Substitutions in a nanobody against a heavy metal transport/detoxification protein

Q: What chemical problem does this site pose?
A: The target, an actinomycete heavy metal transport/detoxification protein, offers a mixed surface. One helix presents small or nonpolar residues (Gly16, Val19, Ala20) beside His17, Thr23 and the acids Glu24 and Glu28. Next to it runs a strand, Asp34 to Val38, with open backbone and another acid. A binder must cover the nonpolar patches, answer the negative charges and pair with the strand. The binder here is a nanobody, which reaches the target with three variable loops (CDR1 to CDR3) and part of its framework.

Q: How are the mutants judged?
A: Every structure and every binding outcome below is computed by a model, not measured in a laboratory. Each mutant is compared with the parent sequence, meaning the best design so far.

Target sequence: MSSVSTTFTVNGMTCGHCVASVTEEISEIDGVQDVAVVLETGAVTVTSSHELDRASVEAAVTEAGYALT
Starting parent sequence: QVQLVESGGGLVQAGGSLRLSCAASGITFILFAMGWYRQAPGKERELVAGIEIDDGETYYADSVKGRFTISRDNAKNTVYLQMNSLKPEDTAVYYCAALIEDETYRLYWGQGTQVTVSS

Structure prediction before any mutation:
Amino acid sequence: MSSVSTTFTVNGMTCGHCVASVTEEISEIDGVQDVAVVLETGAVTVTSSHELDRASVEAAVTEAGYALT
Amino acid sequence: QVQLVESGGGLVQAGGSLRLSCAASGITFILFAMGWYRQAPGKERELVAGIEIDDGETYYADSVKGRFTISRDNAKNTVYLQMNSLKPEDTAVYYCAALIEDETYRLYWGQGTQVTVSS
Repeated sequence: MSSVSTTFTVNGMTCGHCVASVTEEISEIDGVQDVAVVLETGAVTVTSSHELDRASVEAAVTEAGYALT
Repeated sequence: QVQLVESGGGLVQAGGSLRLSCAASGITFILFAMGWYRQAPGKERELVAGIEIDDGETYYADSVKGRFTISRDNAKNTVYLQMNSLKPEDTAVYYCAALIEDETYRLYWGQGTQVTVSS
């Protein structure tokens, strides 16, 4: 109720700074509480106080240099 | 719990140098990467430099290449940022960040240290 978890897939993350950049950009979205990444699959699980707009997540991932699937 | 403690910030004249340190403690998981971000007033936080612990690869923002060097102490979970040829536009709060792997990757942050470069 007070938090929501949503999983996105991010293409192109192959290294530590790639993961860190995606995580940092997503963390700047209002309401984001936690970001957990499975590097092997590109799965990014975002925990937030409210459901995030997909466009906002896509913008953050693109800002970091990567793409949502 | 993981704690990151920054030190070394302060006031310096343009053209000067500072060395930031970040010590990570409370780590019971794999430290994958460490790095530095900065946030100037009215601007978004940006990556400055990073180092991958596994292979030692480094990464720098274009704005600091050739002036800043990230390094680590192999015996400690500590990284350093040597900042040379400082410019007023380098003025910001510098945050240490650590990417820690515990089945998933998460990014942890320090409290920040102020760097002010005067002309």

1. Q: Would the p.Glu52Phe mutant be predicted to bind the target better or worse than the parent sequence?
A: Neither; the two are predicted to bind about equally well, and the parent sequence is kept. In CDR2, Glu52 hydrogen-bonds to the backbone of target Gly16 and His17 and packs against Cys15 and Gly16. Phe52 gives that up and packs on His17 and Ala20, while the whole binder shifts. Binder Arg45 loses its salt bridge with Glu24 but gains hydrogen bonds to the backbone of Ser27 and Val32. Nonpolar contact may be roughly repaying the lost polar contact.

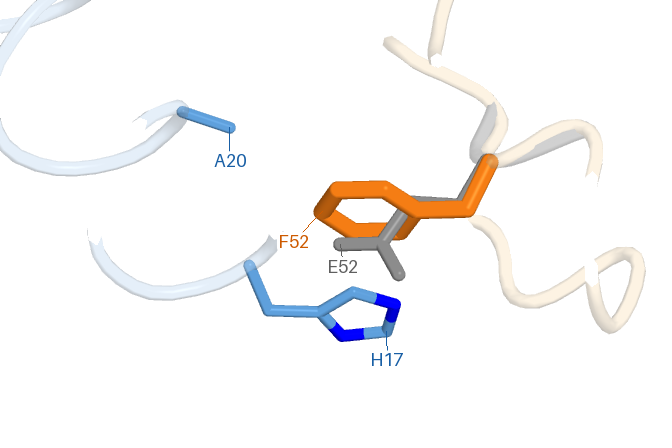
Close-up of p.Glu52Phe, with the old side chain gray, the new one orange and target residues His17 and Ala20 blue; the old binder is laid onto the new pose. Only one of the repeated predictions is pictured each time, with dashes for its possible hydrogen bonds; the discussion ignores those that don't recur across predictions.

2. Q: Is p.Phe32Trp + p.Tyr59Gln + p.Tyr105Gln predicted to render the binder less effective at binding the target?
A: Yes, far less effective, so the parent sequence stands. In the parent, Phe32 (CDR1) lies on Gly16, Tyr59 (CDR2) on His17, and Tyr105 (CDR3) on Val37 and Leu39, with a backbone-to-backbone hydrogen bond to Val37. The model cannot place the mutant reliably, so its new contacts are unknown. Two aromatic rings give way to polar glutamines, which may weaken nonpolar packing, but the three substitutions cannot be separated.

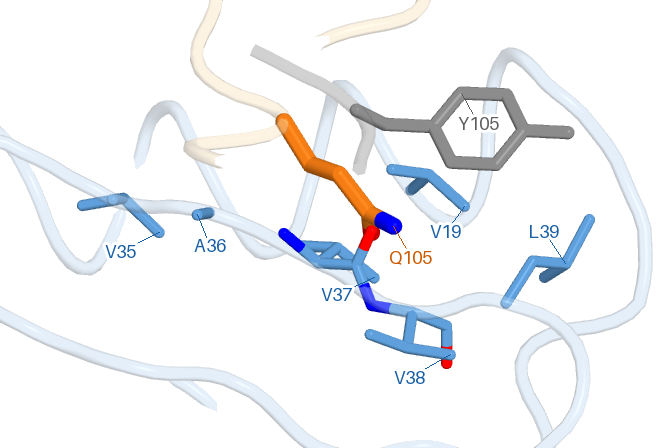
Close-up of p.Tyr105Gln with target residues Val19, Val35, Ala36, Val37, Val38 and Leu39, the variant laid onto the earlier design's pose.

3. Q: Would p.Tyr59Phe + p.Leu99Arg + p.Arg106Leu be predicted to disrupt binding to the target?
A: Yes, binding is predicted to be badly disrupted, and none of the three is carried forward. Tyr59 packs on His17. In CDR3, Leu99 packs on Gly16 and Val19, while Arg106 forms a salt bridge with Asp34 and packs on Asp34 and Ala36. No dependable placement emerges for the mutant. A plausible cause is misplaced charge: one arginine enters a nonpolar patch and another leaves its acidic partner. The shares of blame remain unknown.

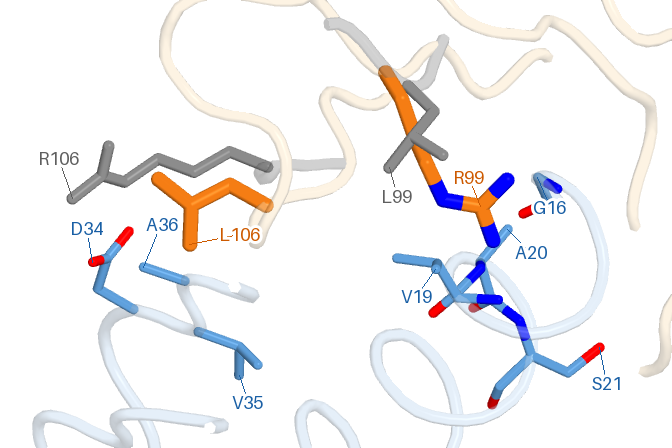
Close-up of p.Leu99Arg and p.Arg106Leu with target residues Gly16, Val19, Ala20, Ser21, Asp34, Val35 and Ala36, the variant laid onto the earlier design's pose.

4. Q: Would the p.Thr104Ile mutant be predicted to bind the target better or worse than the parent sequence?
A: Worse than the parent sequence, by prediction, so Thr104 stays. This CDR3 residue packs on Ala36 of the target strand. Isoleucine is larger and fully nonpolar, which might seem suited to that neighbor, but the model gives no trustworthy position for it. The contacts therefore leave the result unexplained.

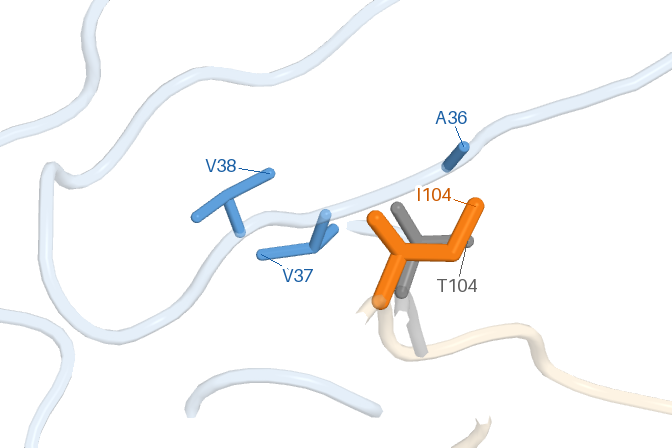
Close-up of p.Thr104Ile with target residues Ala36, Val37 and Val38.

5. Q: Is p.Glu52Phe + p.Tyr59His + p.Thr104Ile predicted to render the binder less effective at binding the target?
A: No, more effective, and all three substitutions enter the parent sequence. Phe52 replaces polar contacts at Gly16 and His17 with packing on His17 and Ala20. His59 leaves His17 to pack on and hydrogen-bond to Glu24, and Ile104 packs on Val38 where Thr104 packed on Ala36. The binder shifts as a whole, and Arg45 trades its salt bridge with Glu24 for a hydrogen bond to the Ser27 backbone. On the starting design, p.Glu52Phe alone was neutral and p.Thr104Ile alone was unfavorable, so the predicted gain belongs to the combination; p.Tyr59His was never tested by itself.

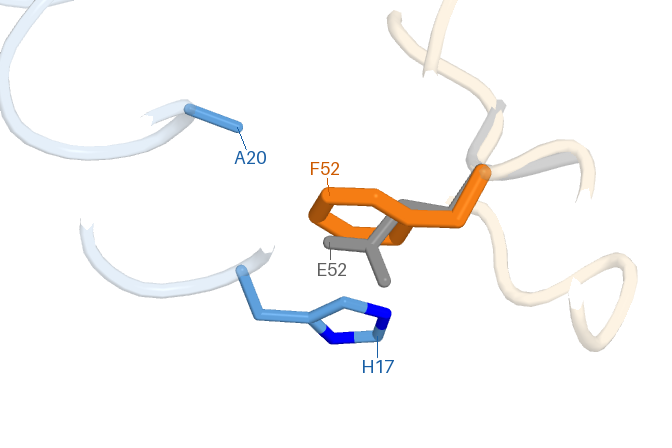
Close-up of p.Glu52Phe with target residues His17 and Ala20, the old binder laid onto the new pose.

6. Q: Would p.Arg106Pro be predicted to disrupt binding to the target?
A: Yes, severely, and Arg106 is retained. In the parent sequence this CDR3 arginine forms a salt bridge with Asp34. Proline carries no charge and cannot replace that bond, which probably accounts for part of the loss. The mutant has no reliable modelled placement, so nothing more can be read from its contacts.

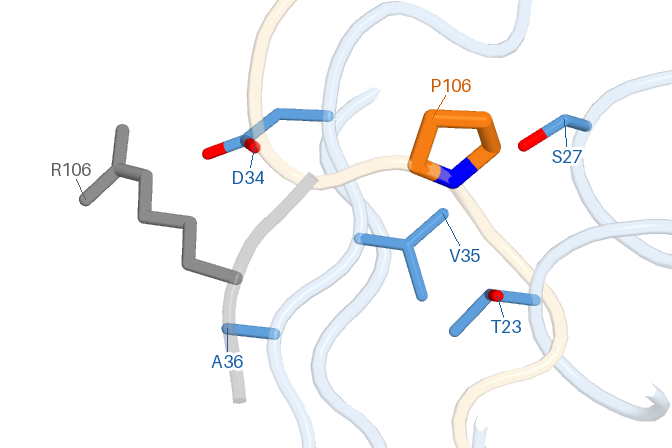
Close-up of p.Arg106Pro with target residues Thr23, Ser27, Asp34, Val35 and Ala36, the variant laid onto the earlier design's pose.

7. Q: Would the p.Thr28Ser + p.His59Tyr + p.Asp102Gly mutant be predicted to bind the target better or worse than the parent sequence?
A: Neither; the predicted binding is about the same, and the parent sequence does not change. Residues 28 (CDR1) and 102 (CDR3) have no steady contact with the target before or after. Tyr59 keeps what His59 had, a hydrogen bond to Glu24 and packing against it. Ile104 moves from Val38 to Ala36. Since both side chains at 59 can hydrogen-bond, the exchange there may cost little.

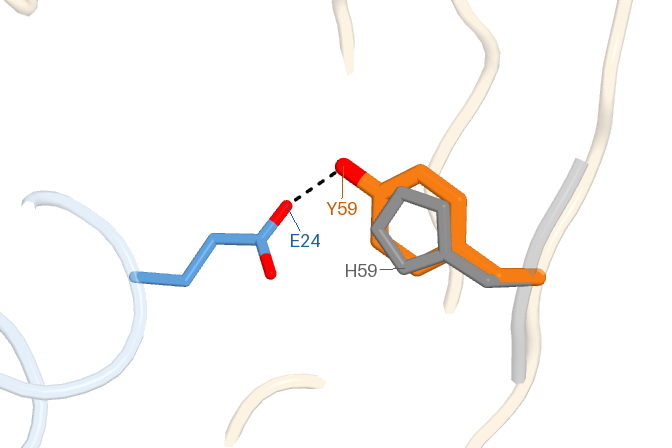
Close-up of p.His59Tyr with target residue Glu24.

8. Q: Is p.Leu99Met predicted to render the binder less effective at binding the target?
A: Yes, less effective, so Leu99 remains. Leucine packs on Ala20 of the target helix. Methionine, also nonpolar, reaches Val19 and Thr23 as well as Ala20. More contacts accompany a poorer prediction, so the contact pattern does not explain this result.

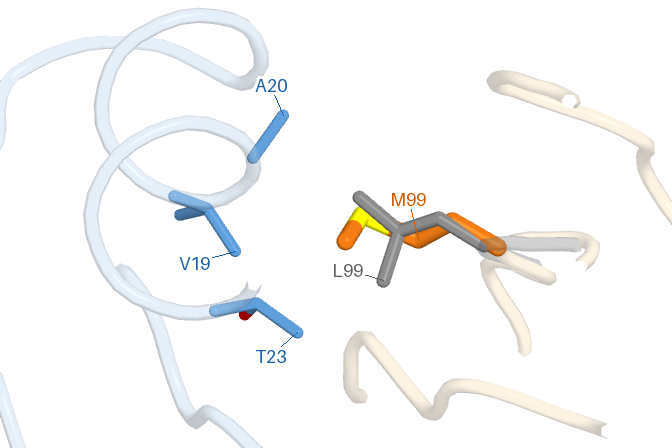
Close-up of p.Leu99Met with target residues Val19, Ala20 and Thr23.

9. Q: Would p.Leu107Phe be predicted to disrupt binding to the target?
A: Yes, binding is predicted to weaken, and Leu107 is kept. This residue, late in CDR3, joins its backbone to that of Val35 by a hydrogen bond. Phe107 preserves the bond and adds packing on Thr23, while binder Tyr37 gains a hydrogen bond to the backbone of Glu24. Nothing visible is lost. The larger aromatic ring may simply be too bulky here, though the contacts do not prove it.

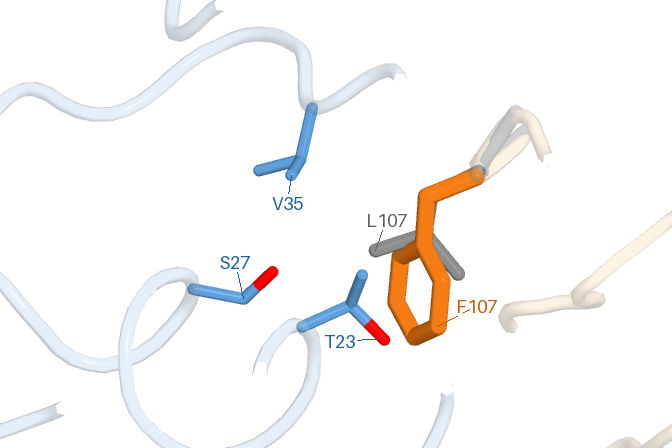
Close-up of p.Leu107Phe with target residues Thr23, Ser27 and Val35.

10. Q: Would the p.Leu107Val mutant be predicted to bind the target better or worse than the parent sequence?
A: Better than the parent sequence, by prediction, so Val107 is carried forward. The backbone hydrogen bond with Val35 persists, and the valine side chain packs on Thr23, which Leu107 did not. Phe107 made that same contact with a less favorable result, so contact alone is not the answer. A compact nonpolar side chain may suit this position better.

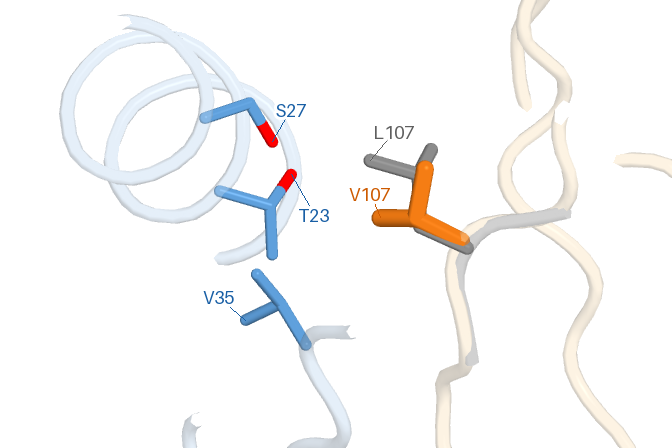
Close-up of p.Leu107Val with target residues Thr23, Ser27 and Val35.

11. Q: Is p.Phe52Met + p.Asp55Ser + p.Leu99Phe predicted to render the binder less effective at binding the target?
A: Yes, much less effective, and the parent sequence is unchanged. Before the change, Phe52 packs on His17 and Ala20, nearby Asp55 (also CDR2) has only a marginal contact with His17, and Leu99 packs on Val19 and Ala20. The model finds no dependable arrangement for the mutant. Altered size and shape at 52 and 99 could disturb the nonpolar packing, but no single substitution can be blamed.

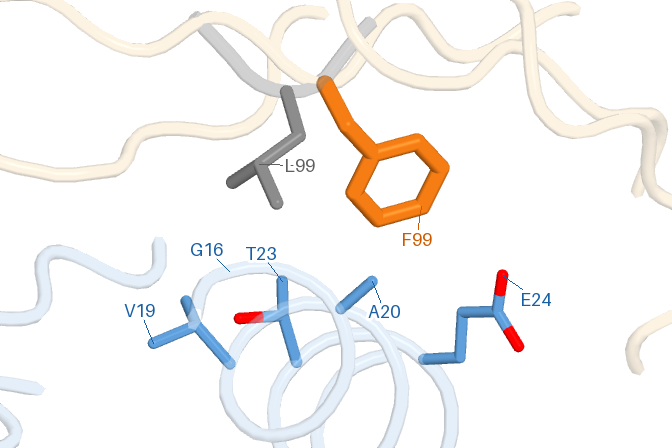
Close-up of p.Leu99Phe with target residues Gly16, Val19, Ala20, Thr23 and Glu24.

12. Q: Would p.Glu57Ser be predicted to disrupt binding to the target?
A: No, predicted binding looks undisturbed, though it does not improve, and Glu57 stays in the parent sequence. This CDR2 residue makes only a fleeting contact with His17, and Ser57 does the same. Removing a negative charge changes little, probably because the side chain sits at the margin of the interface.

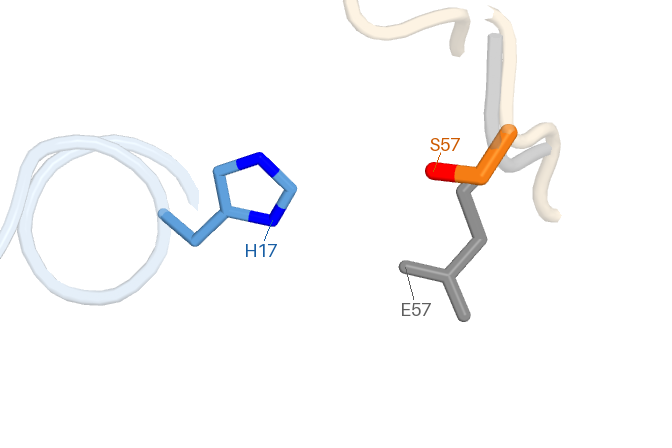
Close-up of p.Glu57Ser with target residue His17.

13. Q: Would the p.Asp55Ser + p.Leu99Phe + p.Arg106Leu mutant be predicted to bind the target better or worse than the parent sequence?
A: Far worse, by prediction, and nothing is carried forward. Asp55 has little to lose at His17, but Leu99 packs on Val19 and Ala20, and Arg106 holds its salt bridge with Asp34. No reliable placement is modelled for the mutant. Uncharged leucine cannot form that salt bridge, a likely contributor given the earlier p.Arg106Pro result, although the three effects are not isolated.

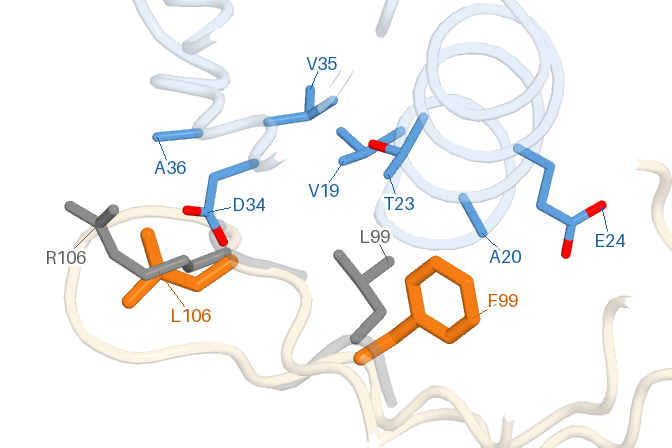
Close-up of p.Leu99Phe and p.Arg106Leu with target residues Val19, Ala20, Thr23, Glu24, Asp34, Val35 and Ala36.

14. Q: Is p.Ile104Phe predicted to render the binder less effective at binding the target?
A: Yes, less effective, so Ile104 stays. Isoleucine packs on Val38, whereas Phe104 packs on Ala36 instead. Elsewhere, Tyr37 gains a hydrogen bond to the backbone of Glu24 and Leu47 packs on Glu28, yet these additions do not rescue the prediction. The bulkier aromatic ring may fit this part of the strand less well.

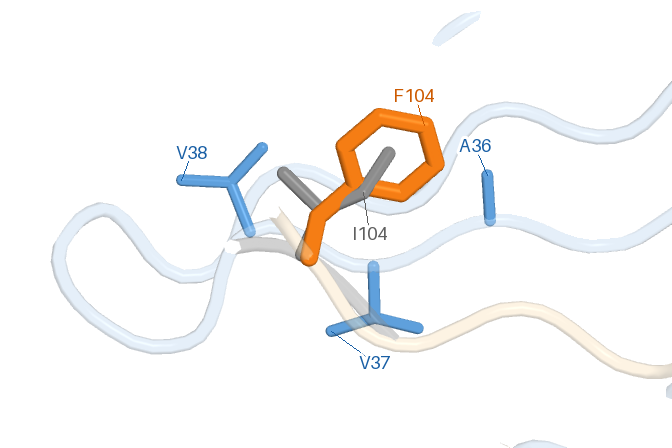
Close-up of p.Ile104Phe with target residues Ala36, Val37 and Val38.

15. Q: Would p.Leu99Val + p.Ile104Leu + p.Val107Gln be predicted to disrupt binding to the target?
A: Yes, binding is predicted to suffer heavily, and the parent sequence is kept. Val99 loses the packing on Val19 and Ala20 and only grazes Thr23. Leu104 still packs on Val38. Gln107 still packs on Thr23 and gains a hydrogen bond to Ser27, but the backbone bond with Val35 disappears. Tyr37 also hydrogen-bonds to the Glu24 backbone, and Glu44 packs on Asp30. The shorter side chain at 99 may leave the helix poorly covered; how much each substitution costs is unresolved.

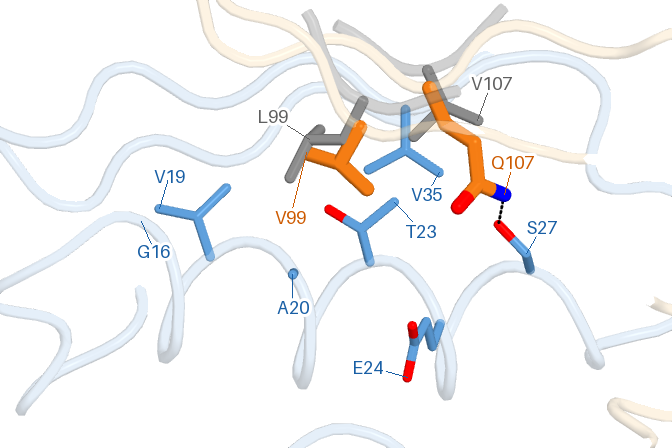
Close-up of p.Val107Gln and p.Leu99Val with target residues Gly16, Val19, Ala20, Thr23, Glu24, Ser27 and Val35.

16. Q: Would the p.Tyr105Lys mutant be predicted to bind the target better or worse than the parent sequence?
A: Far worse than the parent sequence, by prediction, so Tyr105 remains. In CDR3, this tyrosine packs on Gly16, Val19 and Leu39, and its backbone hydrogen-bonds to that of Val37. The lysine mutant has no trustworthy modelled placement. Putting a charged, nonaromatic side chain against a largely nonpolar patch is a likely reason for the loss.

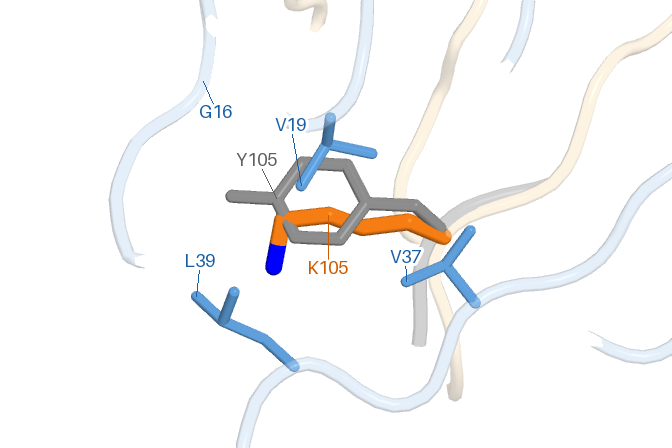
Close-up of p.Tyr105Lys with target residues Gly16, Val19, Val37 and Leu39.

17. Q: Is p.Phe32Ile predicted to render the binder less effective at binding the target?
A: No, more effective, and Ile32 joins the parent sequence. Phe32, in CDR1, packs on Gly16 and His17; Ile32 keeps only Gly16. Meanwhile Asp54 in CDR2 begins to pack on His17. The smaller nonpolar side chain may leave room for that neighbor, though this is an inference.

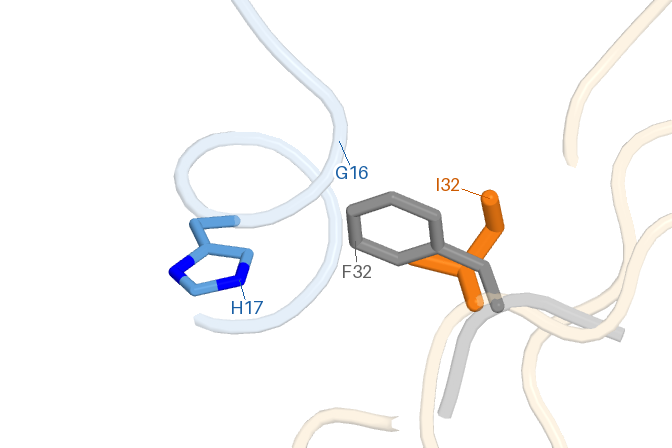
Close-up of p.Phe32Ile with target residues Gly16 and His17.

18. Q: Would p.Ala33Ser + p.Phe52Ile + p.Tyr105Ser be predicted to disrupt binding to the target?
A: Yes, the predicted disruption is large, and the parent sequence stands. Ser33 (CDR1) touches Ala20 as lightly as Ala33 did. Ile52 keeps His17 but loses Ala20. Ser105 retains the backbone hydrogen bond with Val37 but loses all packing on Gly16, Val19 and Leu39. Asp54 also loses its hydrogen bond and packing at His17. Loss of the aromatic ring at 105 probably matters, but the substitutions were made together.

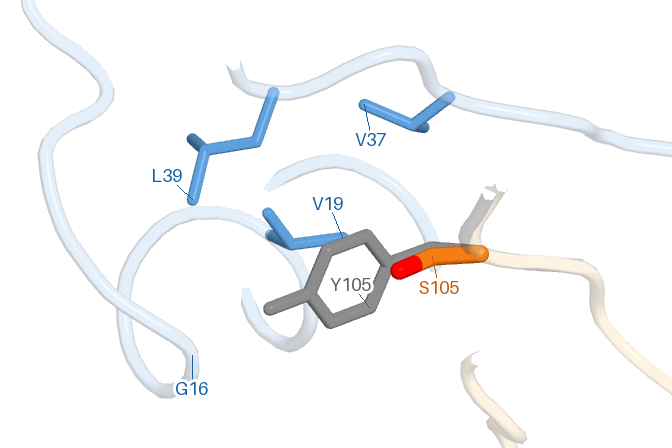
Close-up of p.Tyr105Ser with target residues Gly16, Val19, Val37 and Leu39.

Q: Which design is the overall best?
A: It is the parent sequence left after the last mutant: the starting design with p.Phe32Ile + p.Glu52Phe + p.Tyr59His + p.Thr104Ile + p.Leu107Val. It is predicted to bind far better than the start. Whether it binds in reality is unknown.

Final sequence: QVQLVESGGGLVQAGGSLRLSCAASGITFILIAMGWYRQAPGKERELVAGIFIDDGETHYADSVKGRFTISRDNAKNTVYLQMNSLKPEDTAVYYCAALIEDEIYRVYWGQGTQVTVSS

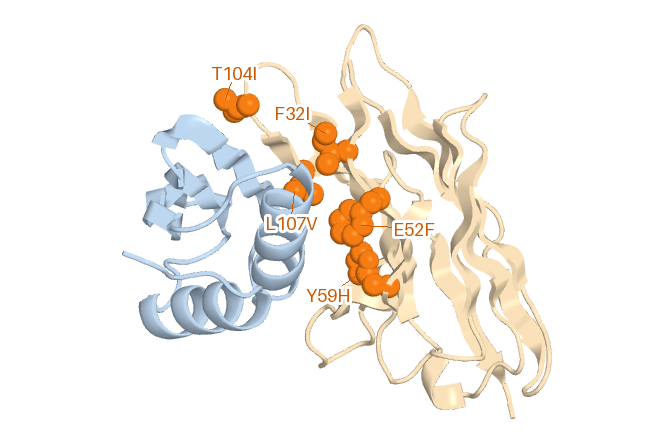
The whole final complex, with the target pale blue, the binder pale orange and the side chains that differ from the start shown as orange spheres.

Q: What does this target want from a binder?
A: The predictions favor a CDR3 that pairs with the target strand and covers the helix beside it. Position 105 wants tyrosine: lysine alone is heavily penalized, and glutamine and serine appear only in failing combinations. Position 106 wants a positive charge for Asp34; proline alone fails badly, and leucine fares no better in company. At 107, compact valine is favored over leucine and phenylalanine, with its backbone bonded to Val35. At 99, leucine is the safest choice, since methionine alone is worse and the other replacements were tested only in groups.

Other lessons are less certain. Isoleucine at 104 is unfavorable alone in the starting design but belongs to a favorable trio, and phenylalanine is worse there later. Phenylalanine at 52 is neutral alone and part of the same trio. At 59, histidine or tyrosine seems able to engage Glu24. At 32, isoleucine is favored over phenylalanine beside Gly16. Position 57 appears tolerant. Above all, the predictions advise against removing the charge that faces Asp34 or placing charge where Tyr105 meets the nonpolar patch.